# Mutating a minibinder against an LprI-like protein

The target was the lysozyme inhibitor LprI-like N-terminal domain-containing protein from Xenorhabdus szentirmaii.

Target sequence: MGFQEACALISIIVIKFIYVPQKKLSESDMILNNEYKELISNINCEYKGDEKLRKEYIHKLKLAQRAWISFRDKNCDVKAFQIESQSQTYETLINDCKNKMTLARIEEIKELK

Starting minibinder: MPESFEELTPSQRRVYYAALRIGFPDLTDDQAEAVLRLYFRSIAGEEPTEDDAEALRILRRYQ

The predicted pose of the binder on its target:
């Protein structure tokens, strides 16, 4: 086994283990933010003629989204609990957990549109 | 923080296997162990040994 081949093979671990989960979460976070902003925009437009109802809907939605973000973060902390928080493995578990929950939330937000 | 595979408890090994399977979903426990041993050697700045042959064989599947 040549030195360059071994280096290339070992780098696959870093790519699959660290980079891919980071990238997936970044992408799903971006999609969720866009879907959420679009939902807010739709509500503002659709409820233009009823200020009280529009404000109430947006208020409840914001509270729900804040609660969901807090739940996501805490739930994923539990899944990664047994691994040292300063390790790359901890970050991978966190990122994978958050990505899966975020993909599910994207679908929930789409259903409200 | 563990500096080698041998410092992991059985519970921690299961968590490391699960994390590794995020990127390498089809590994048996023995294969995951082989890849993890190579990973710990790499983060310690050490070169692969003869004991890492199986890990390197597995990684070739993903080139």
């Amino acid at each position: 086994m040549g030195f360059q081949e071994a280096c290339a093979l070992i780098s696959i671990i870093v790519i699959k283990f660290i980079y891919v989960p980071q990238k997936k979460l970044s992408e799903s976070d971006m999609i969720l933010n866009n879907e959420y902003k679009e939902l807010i925009s739709n509500i503002n437009c659709e409820y233009k003629g009823d200020e009280k109802l529009r404000k109430e809907y947006i208020h409840k939605l914001k509270l729900a989204q804040r609660a969901w973000i807090s739940f996501r973060d805490k739930n994923c902390d539990v899944k990664a609990f047994q691994i040292e928080s300063q390790s790359q493995t901890y970050e991978t578990l966190i990122n994978d957990c958050k990505n899966k929950m975020t993909l599910a939330r994207i679908e929930e937000i789409k259903e409200l549109k | 923080m563990p500096e080698s595979f041998e410092e992991l408890t059985p519970s921690q090994r299961r968590v490391y296997y699960a994390a590794l399977r995020i990127g390498f979903p089809d590994l048996t426990d023995d294969q995951a162990e082989a890849v993890l041993r190579l990973y710990f050697r790499s983060i310690a700045g050490e070169e692969p040994t003869e004991d890492d042959a199986e890990a390197l064989r597995i990684l070739r599947r993903y080139q």

All structures and effects on binding described here were predicted by computer, not measured.

## 1. G23Q and R60Y

The first variant combined G23Q, in the binder's first helix, with R60Y, in its third, and the modelled interaction became weaker. Neither it nor the starting design could be placed reliably on the target, so no contacts explained the decline. The starting design remained the current lead.

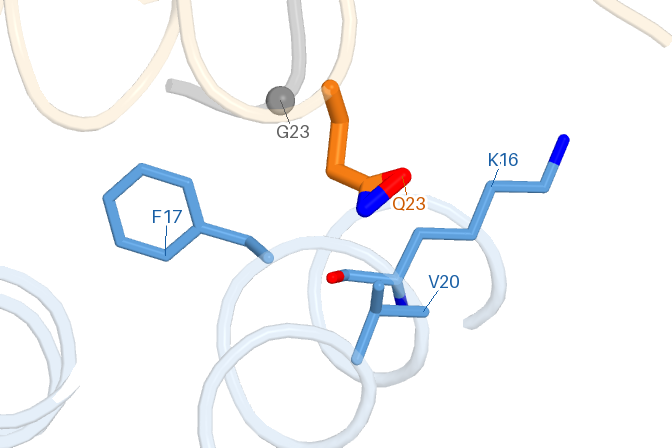
G23Q near target K16, F17 and V20, with the old side chain in gray, the new one in orange and target residues in blue. Here and below, any dashes link polar atoms that lie close in one sampled model; the description keeps to bonds found in a majority of the models.

## 2. V15K and Y62E

Pairing V15K in the first helix with Y62E in the third left the modelled interaction about the same. Both mutations replaced uncharged side chains with charged ones, but the binder's placement was still too uncertain to show what they faced. Neither was kept.

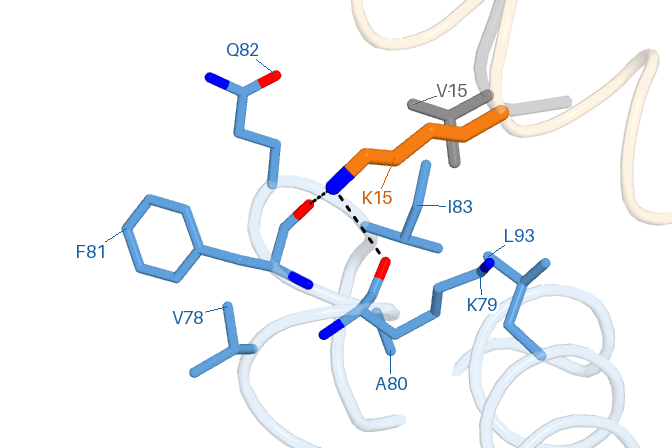
V15K with nearby target residues, including Q82, I83 and L93.

## 3. G23W

G23W weakened the modelled interaction, again without a dependable binding geometry. Both variants that replaced this glycine had fared worse, perhaps because it can adopt backbone angles that other residues find costly at the end of a helix. Glycine stayed.

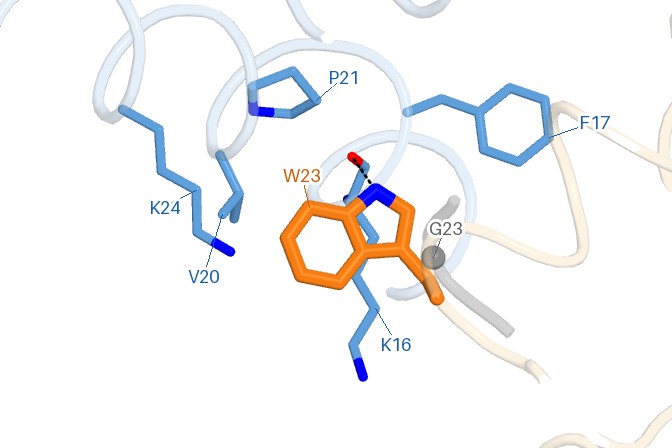
G23W beside target K16, F17, V20, P21 and K24.

## 4. M1S

With M1S at the binder's N terminus, the modelled interaction was essentially unchanged. Trading methionine for a small polar residue did not settle the binder on the target, and the mutation was set aside.

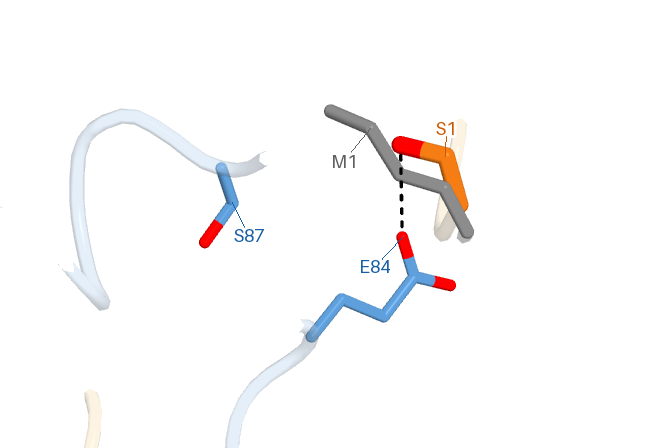
M1S near target E84 and S87.

## 5. L56F

L56F, in the third helix, made the modelled interaction much stronger. A well-defined complex emerged, with the new phenylalanine lying against target M1, A6, L9 and I10. These residues form a nonpolar patch, which a broad aromatic ring probably covered more fully than leucine could. This variant became the current lead.

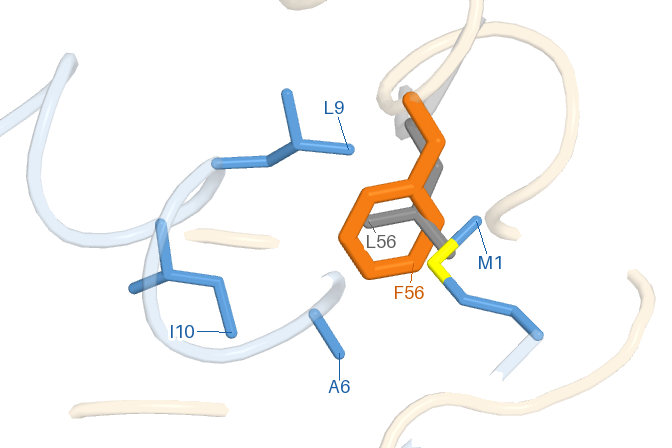
L56F with target M1, A6, L9 and I10.

## 6. A19F

The modelled interaction weakened sharply with A19F. In the current lead, this first-helix alanine sat against target F17 and L93; with phenylalanine, the binder lost its defined position. The surface was hydrophobic here too, but it probably had room for little more than a methyl group. Alanine was retained.

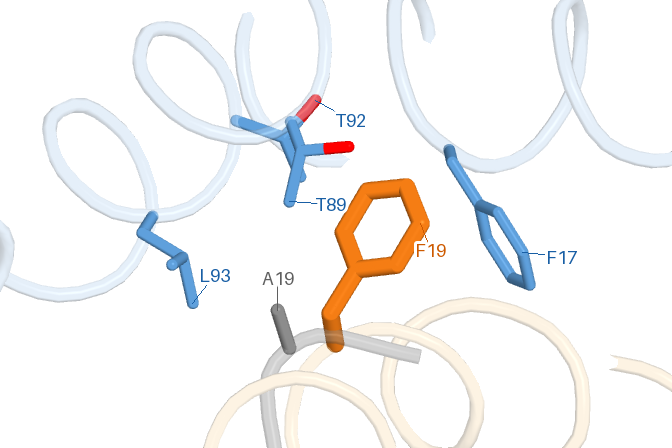
A19F among target F17, T89, T92 and L93.

## 7. M1Y

M1Y made no appreciable difference to the modelled interaction. The binder's methionine had touched target S87, whereas tyrosine leaned against target E84. Exchanging one contact with a polar loop for another apparently offered little, and the current lead stood.

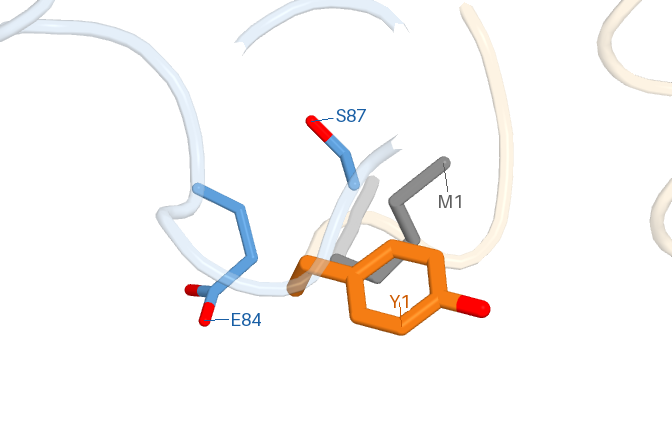
M1Y beside target E84 and S87.

## 8. L20M

L20M, in the first helix, greatly strengthened the modelled interaction. Leucine had only grazed target F17, but methionine settled against it, and binder I22 gained contacts with target T92 and L93. Methionine's unbranched, flexible side chain may have fitted the aromatic ring better and let the helix seat more closely. L20M joined L56F in the current lead.

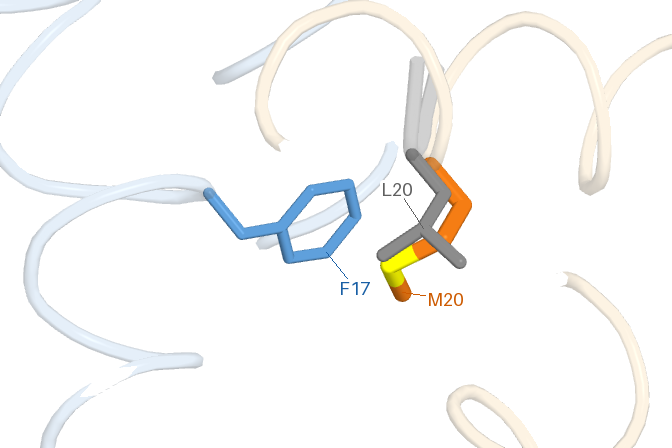
L20M next to target F17.

## 9. P48K and Q63N

Together, P48K in the loop before the third helix and Q63N at the C terminus left the modelled interaction much weaker. The proline's faint contact with target I10 disappeared with lysine. Asparagine kept the glutamine's contact with target L9 and added target I12, while binder S42 reached target I10.

These contacts did not account for so large a decline. Removing proline may have loosened the loop, but the mutations were not tested separately, and both were discarded.

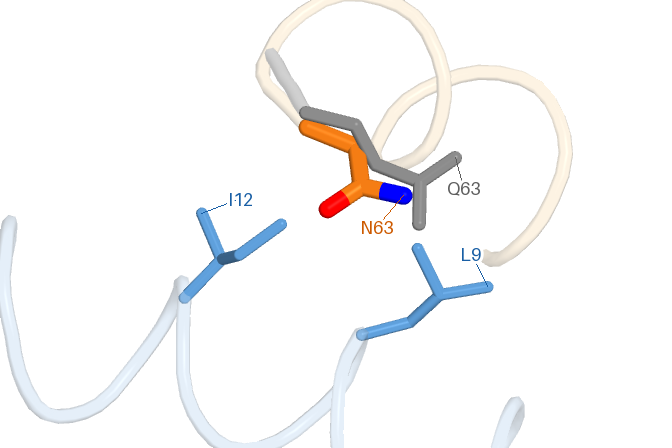
Q63N with target L9 and I12.

## 10. V15E

After V15E, the modelled interaction held roughly steady. Valine in the first helix had rested against target I83, and glutamate touched both that residue and target Q82. The site may have been open enough for glutamate's methylene groups to make contact while its charge stayed in water. The current lead kept valine.

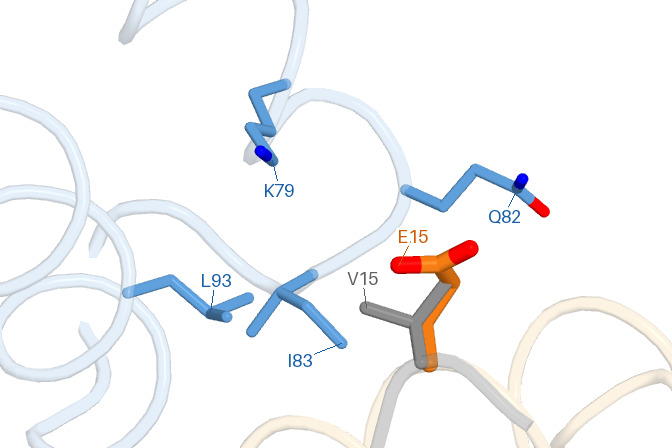
V15E near target K79, Q82, I83 and L93.

## 11. F24Y and Y62D

A variant carrying F24Y, in the loop after the first helix, and Y62D, in the third helix, had a far weaker modelled interaction. Binder F24 had nestled against target I12, I13 and K16, and binder Y62 against that same lysine. After the mutations, no reliable arrangement remained.

Aromatic rings can cover the hydrocarbon stem of a lysine, which a short aspartate does poorly despite its complementary charge. The hydroxyl added at binder position 24 may also have been hard to bury. Either mutation could have been responsible, and neither was kept.

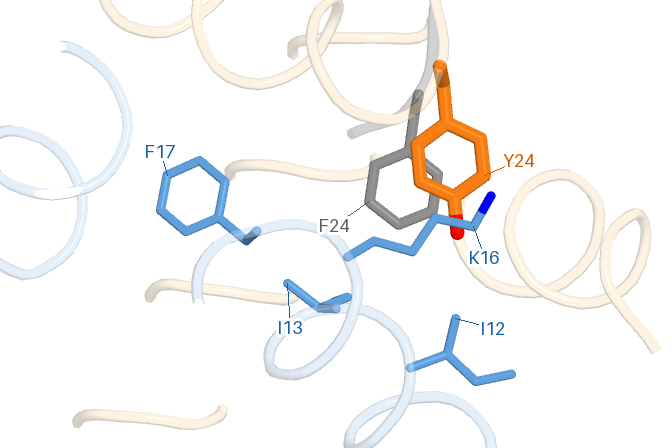
F24Y with target I12, I13, K16 and F17.

## 12. L36V

L36V, in the second helix, weakened the modelled interaction. Neither side chain made lasting contact with the target, yet binder Y39 lost its contact with target I13, while binder V15 gained one with target Q82. The effect was presumably indirect: valine is smaller and less suited to helices than leucine, and may have shifted the binder's own packing. Leucine stayed.

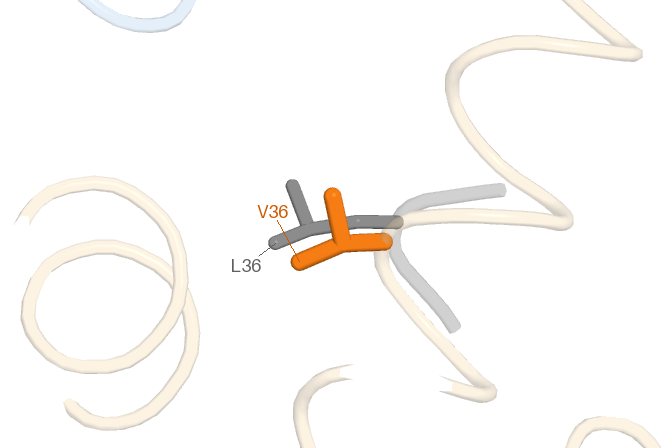
L36V, with no target residue close enough to be drawn.

## 13. M1S and I43Q

The modelled interaction grew stronger when M1S was combined with I43Q in the second helix. Serine gave up the methionine's contact with target S87. At binder position 43, where isoleucine had made no persistent contact, glutamine formed a hydrogen bond with target Q88.

An amide can both donate and accept hydrogen bonds, so this pairing offered a plausible explanation. However, I43Q was never tested alone, and M1S had been tried alone only before the complex was well defined. Both mutations were carried into the current lead.

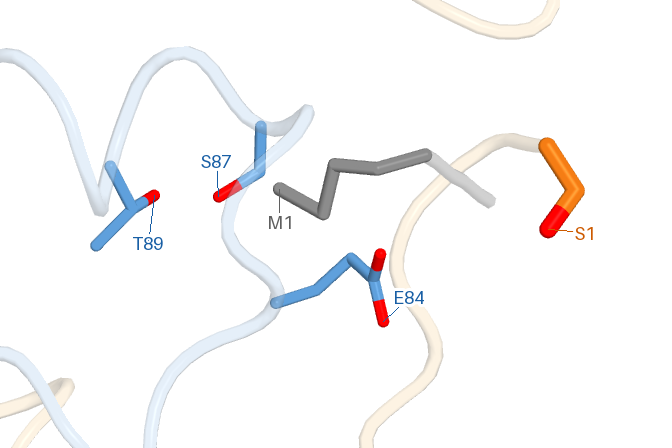
M1S near target E84, S87 and T89.

## 14. E50A

E50A, early in the third helix, had little effect on the modelled interaction. Neither glutamate nor alanine engaged the target consistently, suggesting that this charge mattered little to the interface. The mutation was not adopted.

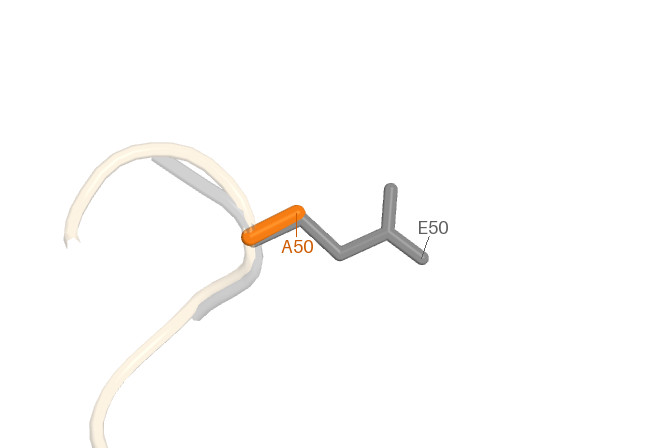
E50A, with no target residue within drawing range.

## 15. V15E

Tried on the updated lead, V15E again left the modelled interaction about where it was. Both valine and glutamate touched target Q82 and I83, although binder Q12 lost its hydrogen bond to the backbone of target Q82. The position appeared to tolerate a charge without profiting from it, and valine remained.

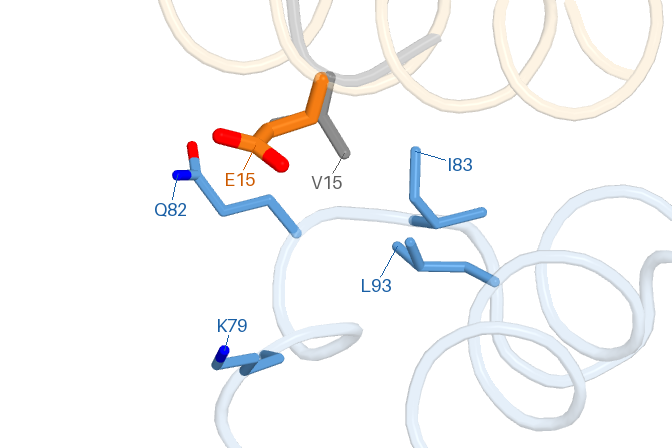
V15E alongside target K79, Q82, I83 and L93.

## 16. F24E

F24E made the modelled interaction much weaker. Glutamate formed a salt bridge with target K16 and touched target F17, but the phenylalanine's contacts with target I12 and I13 were gone. The losses spread to the first helix, where binder A19 parted from target F17 and binder I22 from target T92 and L93.

The ion pair apparently could not replace a nonpolar ring that helped seat the neighbouring helix. That reading also fitted the earlier variant containing F24Y, and phenylalanine was retained.

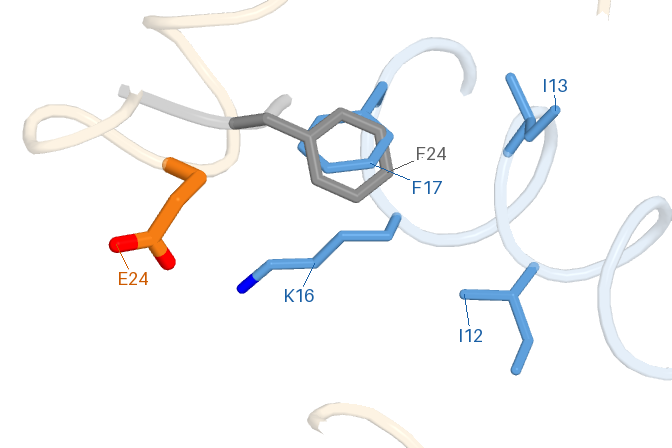
F24E with target I12, I13, K16 and F17.

## 17. Q63F

With Q63F at the C terminus, the modelled interaction became weaker. Glutamine had touched target L9, and phenylalanine extended that contact to target A8 and I12, so the contacts did not explain the result. As in the variant containing Q63N, touching more of the target brought no predicted gain. Glutamine stayed.

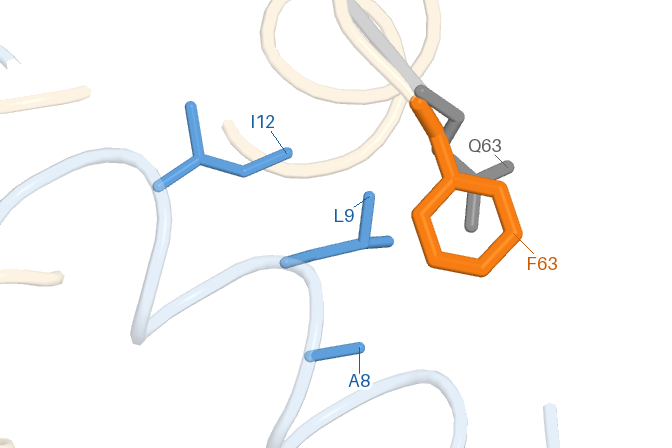
Q63F beside target A8, L9 and I12.

## 18. L59Y and R60N

Combining L59Y and R60N in the third helix produced a far weaker modelled interaction. Binder L59 had fitted against target L9 and I13, while binder R60 lay along target L9 and formed a salt bridge with target E5. The variant could no longer be positioned with confidence.

Tyrosine may have crowded the leucine's site, and asparagine had neither the reach nor the charge of arginine. Their separate effects were unknown, and both were discarded.

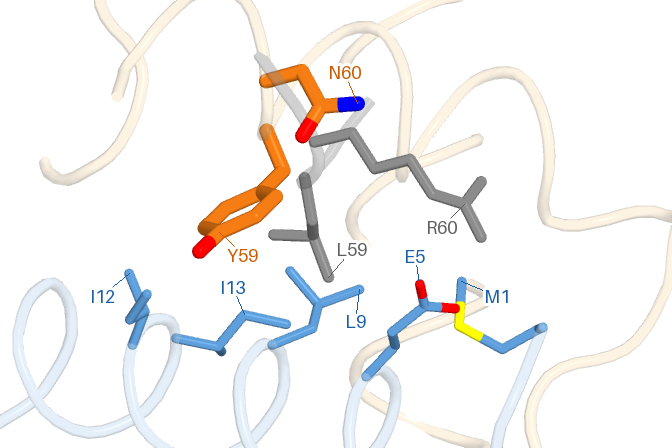
L59Y and R60N with target M1, E5, L9, I12 and I13.

## What the target favored

The best design overall was variant 13, carrying M1S, L20M, I43Q and L56F. Its modelled interaction was much stronger than that of the starting design, and its interface was predicted with confidence.

Final sequence: SPESFEELTPSQRRVYYAAMRIGFPDLTDDQAEAVLRLYFRSQAGEEPTEDDAEAFRILRRYQ

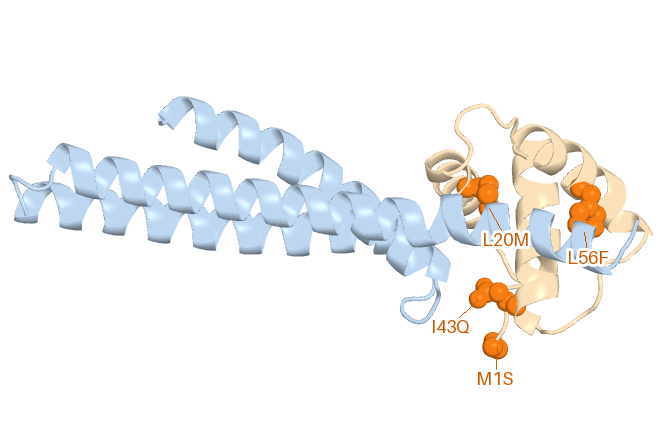
The whole final complex, with the target in pale blue, the binder in pale orange and the side chains that differ from the start as orange spheres.

The predictions favored close nonpolar coverage of the target helix bearing L9, I10, I13 and F17. The clearest gains came from an aromatic ring at binder position 56 and a flexible methionine at position 20. Binder position 19 favored small alanine over phenylalanine, and position 24 favored phenylalanine over a charged residue. Binder I22, V35, L38, Y39, L59 and Y62 extended the hydrophobic contact, though none was mutated on its own.

Polar groups bordered this surface. Binder R60 paired with target E5, binder Y39 and Q43 hydrogen-bonded to target Q88, binder S11 and Q12 to target Q82, and binder E3 to target S87 and T89. Their individual contributions were not established, while binder positions 1, 15 and 50 tolerated the single mutations tried.

The predictions argued against bulk at binder positions 19 and 63, against trading the ring at position 24 for a salt bridge, and against shortening binder L36, even though it lay off the interface. Above all, they favored side chains sized to the target's hydrophobic surface, with hydrogen bonds and charges around its edge.